# Mutating a minibinder against a bacterial thioesterase

The target was a thioesterase from a Deltaproteobacteria bacterium: MGIVHHANYLRFCENARIVWLETHDKSYPEWLAMGLHFAVTHAELDFRLPARFDDDLEITTWLEWVRGASLAMAYRIECQGVLLLTGRTEHASINGEGRVRRLPKEDRVRLRKLARPDSGRSLPDGR

The starting design was a 65-residue minibinder: NNGELKIILIAAKMEKSLEEFKKEMRERFKEILKERGLNFDDYDMRLIPPDEDGNYAPAAIKKKN

A model of the two together, with the target as the first chain:
Amino acid sequence: MGIVHHANYLRFCENARIVWLETHDKSYPEWLAMGLHFAVTHAELDFRLPARFDDDLEITTWLEWVRGASLAMAYRIECQGVLLLTGRTEHASINGEGRVRRLPKEDRVRLRKLARPDSGRSLPDGR
Amino acid sequence: NNGELKIILIAAKMEKSLEEFKKEMRERFKEILKERGLNFDDYDMRLIPPDEDGNYAPAAIKKKN
Repeated sequence: MGIVHHANYLRFCENARIVWLETHDKSYPEWLAMGLHFAVTHAELDFRLPARFDDDLEITTWLEWVRGASLAMAYRIECQGVLLLTGRTEHASINGEGRVRRLPKEDRVRLRKLARPDSGRSLPDGR
Repeated sequence: NNGELKIILIAAKMEKSLEEFKKEMRERFKEILKERGLNFDDYDMRLIPPDEDGNYAPAAIKKKN
């Protein structure tokens, strides 16, 4: 009987973000071909309940906001309808030399249309 | 849902060959999706890269329209 180490949840969230980009925006390779990638600058995870190995998890991911050279992603992880974790990560857009670069205007406009502030989509804490 | 992504992931340890693990996880996703009334053919299977212990996390991701 093994409990999933809390470090794995960040890995799950990061992979969900990768898929989110592929689904709704540009993939990481496509961003990289434009000379940009996203570096994590902040991460918050709220661990409500542990998962066990062999649990089937549902991860919900959305863009919380986008700014000139940064964006934030939000995450929820559930098992059989029970909330296990909420999280958010913030990212800066950087070039191959590690310098912060503004996102192109077209991409900011597109991403802003997809952004969903957390207030209406997250469960309140366990009450 | 506009701007949301939902994926189904199994928090799994790989105790078999990669090929046997993939086959087992595929069958398990068929079962999970069927129980939820979802069509397996609407989903792509993906393995999240392994952790330091070699554990994979297989995921089912709904295909783009």

The binder's first strand paired, backbone to backbone, with the target strand running from Leu57 to Thr61. Binder Leu5, Ile7 and Leu9 reached toward a target helix carrying Phe12, Asn15, Ala16 and Val19, which the binder's second and third strands also touched. All structures and outcomes here were computed rather than measured, with each effect resting on a model's assessment of the predicted interface.

## Asn2Lys/Ile48Phe

Predicted binding by this variant surpassed that of the starting design, and both mutations were kept. On the binder's second strand, Ile48 had touched target Asn15, whereas the larger Phe48 also reached Val19. Binder Lys2, in a loop, found no lasting partner. Added hydrophobic contact was a plausible cause, although this pair alone could not apportion the credit.

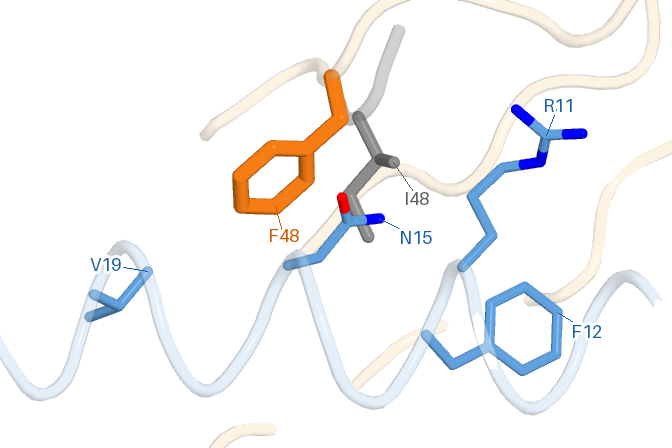
Ile48Phe is shown with the old side chain gray, the new one orange, and target Arg11, Phe12, Asn15 and Val19 blue. Each close-up shows one of several predicted models, with close polar atoms joined by dashes; only those that persist from model to model count as bonds in the text.

## Phe48Val

Introduced into the best design so far, Phe48Val produced a large loss in predicted binding. Valine still met target Asn15 but fell short of Val19, suggesting that this position needed reach as well as hydrophobicity. Phe48 stayed.

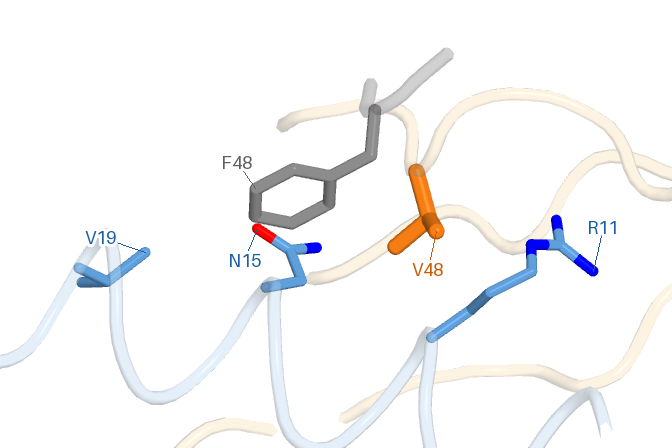
Phe48Val is shown with target Arg11, Asn15 and Val19.

## Ala11Glu

In the model, Ala11Glu looked like a better binder than the best design so far, and it was carried forward. Like alanine, this first-strand glutamate lay against target Phe12 and Phe53, but the backbone hydrogen bond to target Asp54 disappeared. Elsewhere, binder Phe48 gained target Ile18, and the backbone of binder Ala57 bonded to target Asn15. The local contacts did not clearly explain the gain.

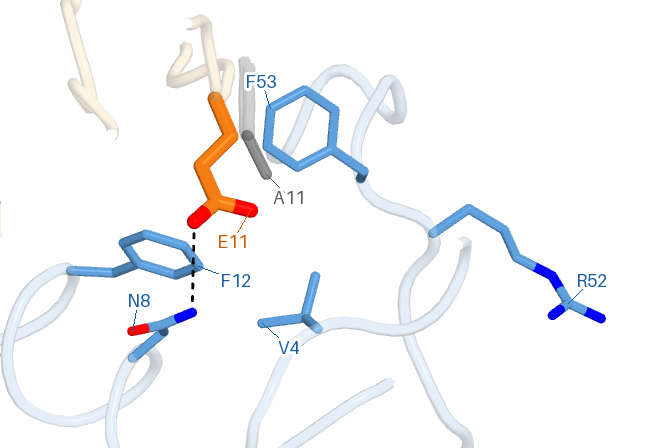
Ala11Glu is shown among target Asn8, Phe12, Arg52 and Phe53.

## Glu4Trp

The computed affinity of Glu4Trp was on par with the best design so far, and the mutation was not kept. In the binder's opening loop, Glu4 had formed a salt bridge with target Arg116. Tryptophan instead rested against that arginine and added target Trp62 and Ser119. Broader packing may have merely offset the lost charge pair.

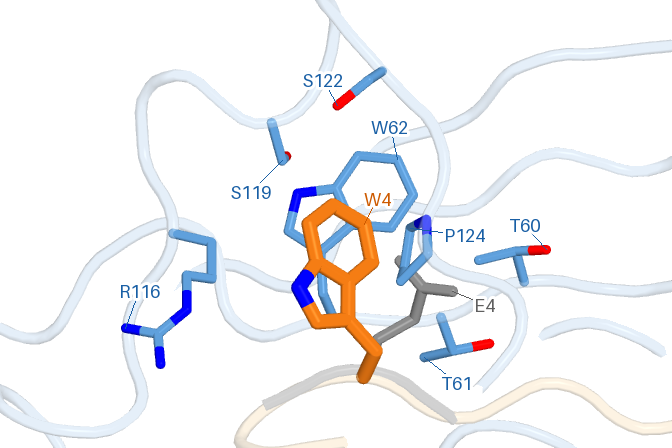
Glu4Trp is shown near target Thr60, Trp62, Arg116 and Ser119.

## Gly3Asn/Ile7Phe

Predicted binding by this variant trailed that of the best design so far, so it was dropped. Binder Asn3 added a loop contact with target Leu114, while Phe7 kept isoleucine's target partners, Ala16 and Ile59. Farther off, binder Phe48 lost target Ile18 and binder Ala57 lost its bond to target Asn15. Either mutation could have shifted the fit against the helix.

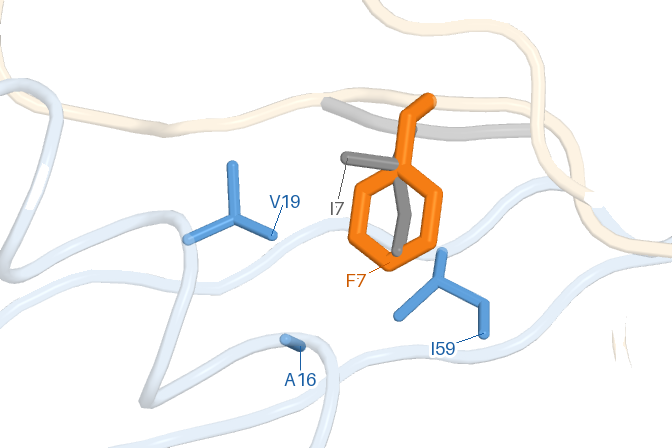
Ile7Phe is shown with target Ala16, Val19 and Ile59.

## Leu5Phe

Placed in the best design so far, Leu5Phe caused a steep fall in modelled binding and was discarded. On the first strand, Leu5 had nestled against target Val19 and Trp20. The ring kept Val19 but exchanged Trp20 for target Thr23 and His24, and binder Ile7 lost its packing against target Ile59. A rigid ring probably could not settle where the branched leucine had.

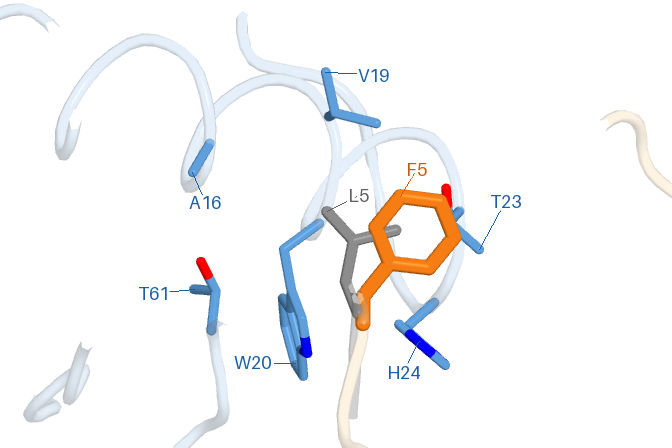
Leu5Phe is shown among target Val19, Trp20, Thr23 and His24.

## Arg36Leu/Asp51Glu

This variant was predicted to be a worse binder than the best design so far and was set aside. Leucine removed the salt bridge from Arg36, on the binder's helix, to target Asp56. In a binder loop, Asp51 had leaned on target Arg11, which Glu51 only grazed. Both mutations weakened contacts with charged residues, so either could have been responsible.

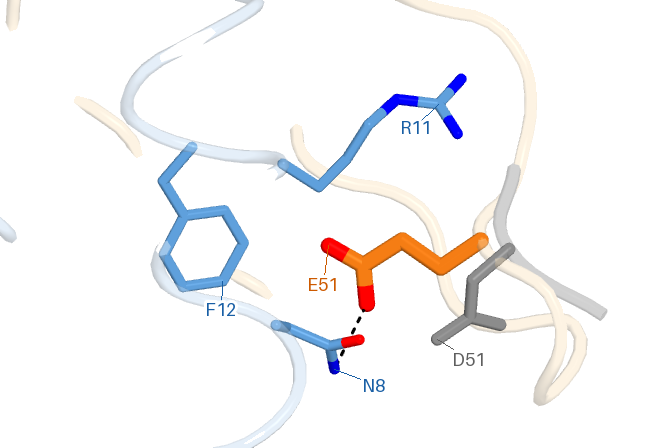
Asp51Glu is shown near target Asn8, Arg11 and Phe12.

## Glu4Gln/Leu9Phe

Computed affinity declined sharply relative to the best design so far, and neither mutation was retained. Neutral Gln4 lost the salt bridge to target Arg116 and the backbone hydrogen bond to target His24. On the first strand, Phe9 kept target Phe12 and Ile59 and added Asn15, but binder Ile7 no longer packed against Ile59. Crowding, lost polar contacts or both may have contributed.

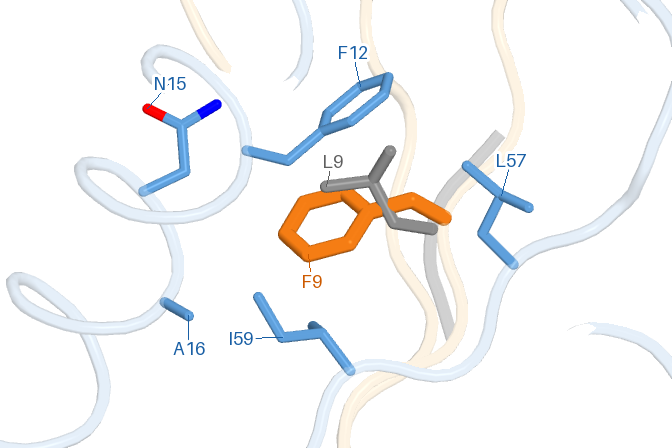
Leu9Phe is shown with target Phe12, Asn15, Leu57 and Ile59.

## Ile8Val/Arg36Gln

Predicted binding by this variant resembled that of the best design so far, which stayed unchanged. Binder position 8, on the first strand, only skimmed the target with either side chain. Gln36 gave up the salt bridge to target Asp56, but binder Arg28 formed one instead, perhaps compensating.

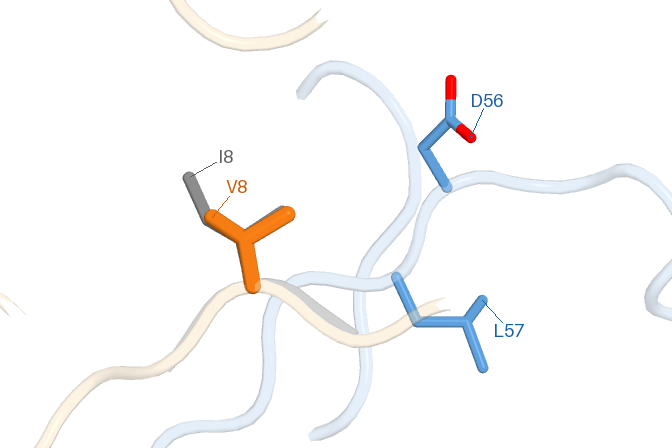
Ile8Val is shown beside target Asp56 and Leu57.

## Ile10Glu/Phe48Asn

Introduced into the best design so far, this pair produced a large predicted loss in binding and was rejected. Binder Ile10 had rested on target Asp56, and binder Phe48 on target Asn15, Ile18 and Val19. The variant could not be placed reliably, leaving its contacts unknown. Repulsion near Asp56 and loss of the hydrophobic ring were both possible causes.

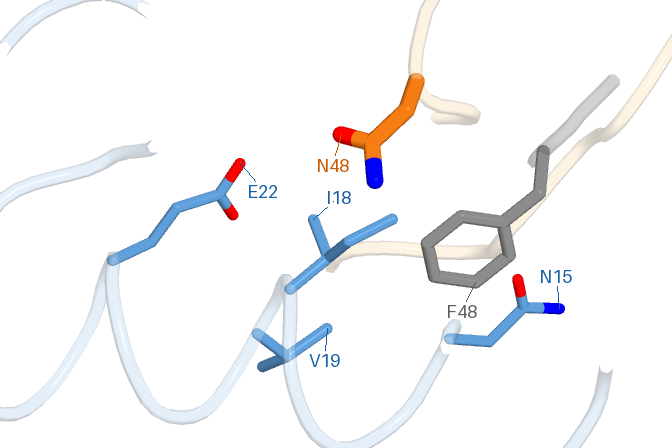
Phe48Asn is shown laid onto the earlier design's pose, with target Asn15, Ile18, Val19 and Glu22.

## Leu9Tyr/Phe48Thr

As modelled, this variant looked like a far worse binder than the best design so far and went no further. Binder Tyr9 kept leucine's packing partners and hydrogen-bonded to target Asn15. The small Thr48, however, scarcely reached Asn15 and lost target Ile18 and Val19. The new bond apparently could not make up for lost packing, though the bulk of tyrosine may also have hurt.

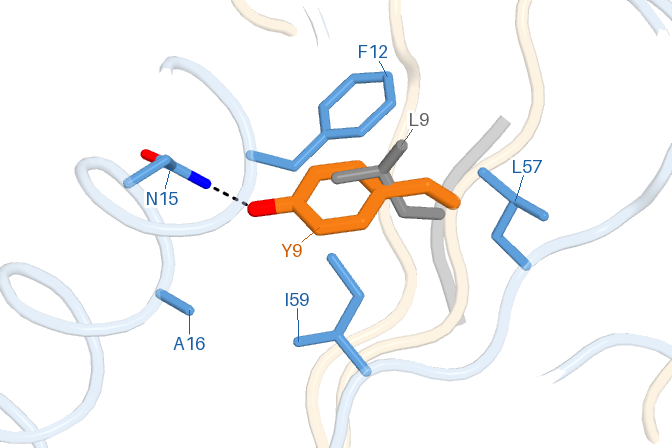
Leu9Tyr is shown with target Phe12, Asn15, Leu57 and Ile59.

## Pro58Asn

The computed affinity of Pro58Asn improved over the best design so far, and the mutation was adopted. Proline, on the binder's third strand, had made no consistent target contact. Asparagine lay against target Phe12 and hydrogen-bonded to target Asn15, taking over both partners from binder Ala57. Its amide probably suited this polar spot on the helix, and removing proline may also have favored a regular strand.

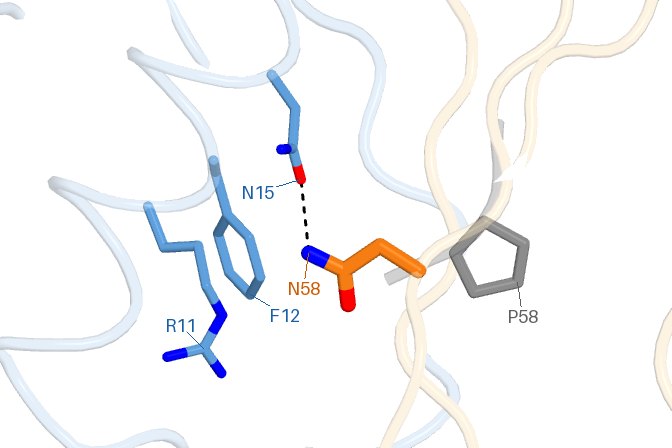
Pro58Asn is shown near target Arg11, Phe12 and Asn15.

## Leu5Trp

Predicted binding by Leu5Trp fell far behind that of the best design so far, so leucine remained. Tryptophan kept the backbone pairing with target Thr61 and touched target Thr23 and His24, but abandoned Val19 and Trp20. As with phenylalanine, the larger side chain seemed to be pushed away from leucine's hydrophobic seat.

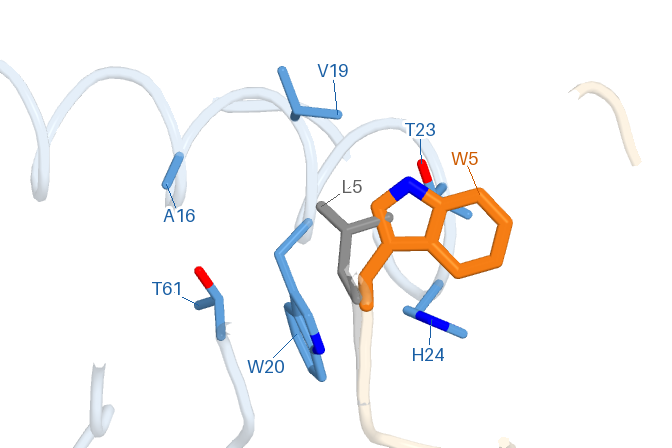
Leu5Trp is shown among target Val19, Trp20, Thr23 and His24.

## Phe48Asp

In the best design so far, Phe48Asp produced a large loss in modelled binding and was discarded. Aspartate hydrogen-bonded to target Asn15 but lost Ile18 and Val19, while binder Asn58 lost its own bond to Asn15. A short, charged side chain appeared to be a poor cover for this largely hydrophobic patch.

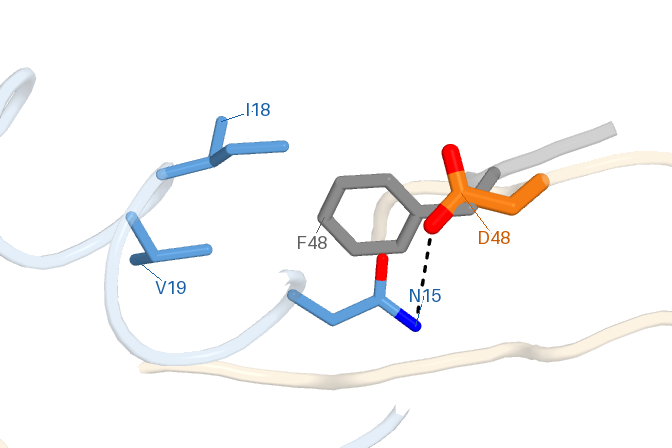
Phe48Asp is shown with target Asn15, Ile18 and Val19.

## Lys2Asn

Lys2Asn was predicted to bind neither better nor worse than the best design so far, and lysine stayed. Binder Lys2 had by now acquired a hydrogen bond to the backbone of target Lys113, whereas the restored asparagine only brushed target Leu114 and Arg116. This neutral reversal suggested that Ile48Phe had supplied the gain when the two first appeared together.

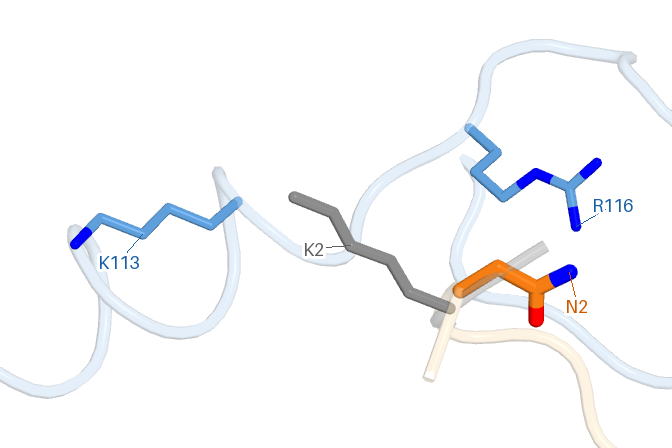
Lys2Asn is shown near target Lys113 and Arg116.

## Ile7Trp/Arg36Tyr

Computed affinity dropped steeply relative to the best design so far, and the pair was rejected. Binder Ile7 had fitted against target Ala16 and Ile59, while binder Arg36 by now only skirted target Asp56 and Glu58. No trustworthy arrangement of the complex emerged. Tryptophan may have been too large for position 7, but its effect was not isolated.

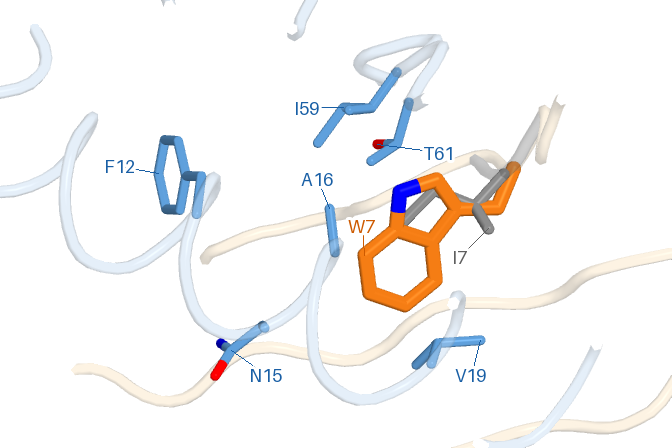
Ile7Trp is shown among target Phe12, Ala16, Val19 and Ile59.

## The resulting design

The best design overall carried Asn2Lys/Ala11Glu/Ile48Phe/Pro58Asn and was predicted to bind far better than the start, with a confidently modelled interface.

Its sequence was: NKGELKIILIEAKMEKSLEEFKKEMRERFKEILKERGLNFDDYDMRLFPPDEDGNYANAAIKKKN

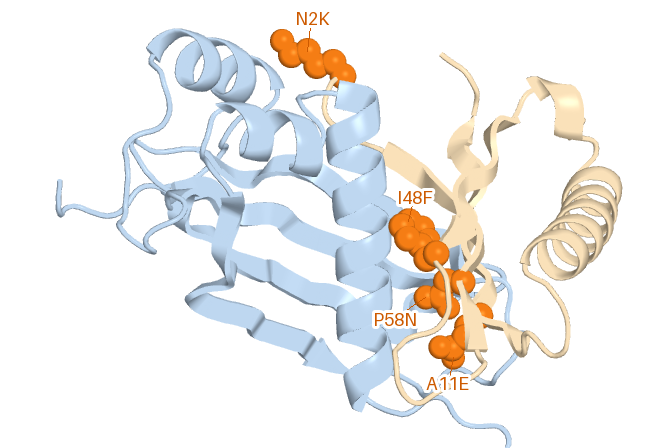
The whole final complex is shown with the target pale blue, the binder pale orange, and side chains that differ from the start as orange spheres.

## What this target wants from a binder

The predictions favored a binder strand paired with target Leu57 to Thr61 and bearing medium-sized aliphatic side chains: Leu5, Ile7 and Leu9. Aromatic replacements fared badly at position 5. At positions 7 and 9 they also appeared only in losing variants, though always with another mutation.

A ring was favored at binder position 48, where phenylalanine spanned target Asn15, Ile18 and Val19. Nearby, the predictions preferred binder Asn58, bonded to target Asn15, and binder Glu11, which in the final model formed a salt bridge with target Arg11. Binder positions 2, 4, 8 and 36 each tolerated at least one substitution. The changes to avoid, by these predictions, were extra bulk along the first strand's hydrophobic face and small or polar side chains at position 48.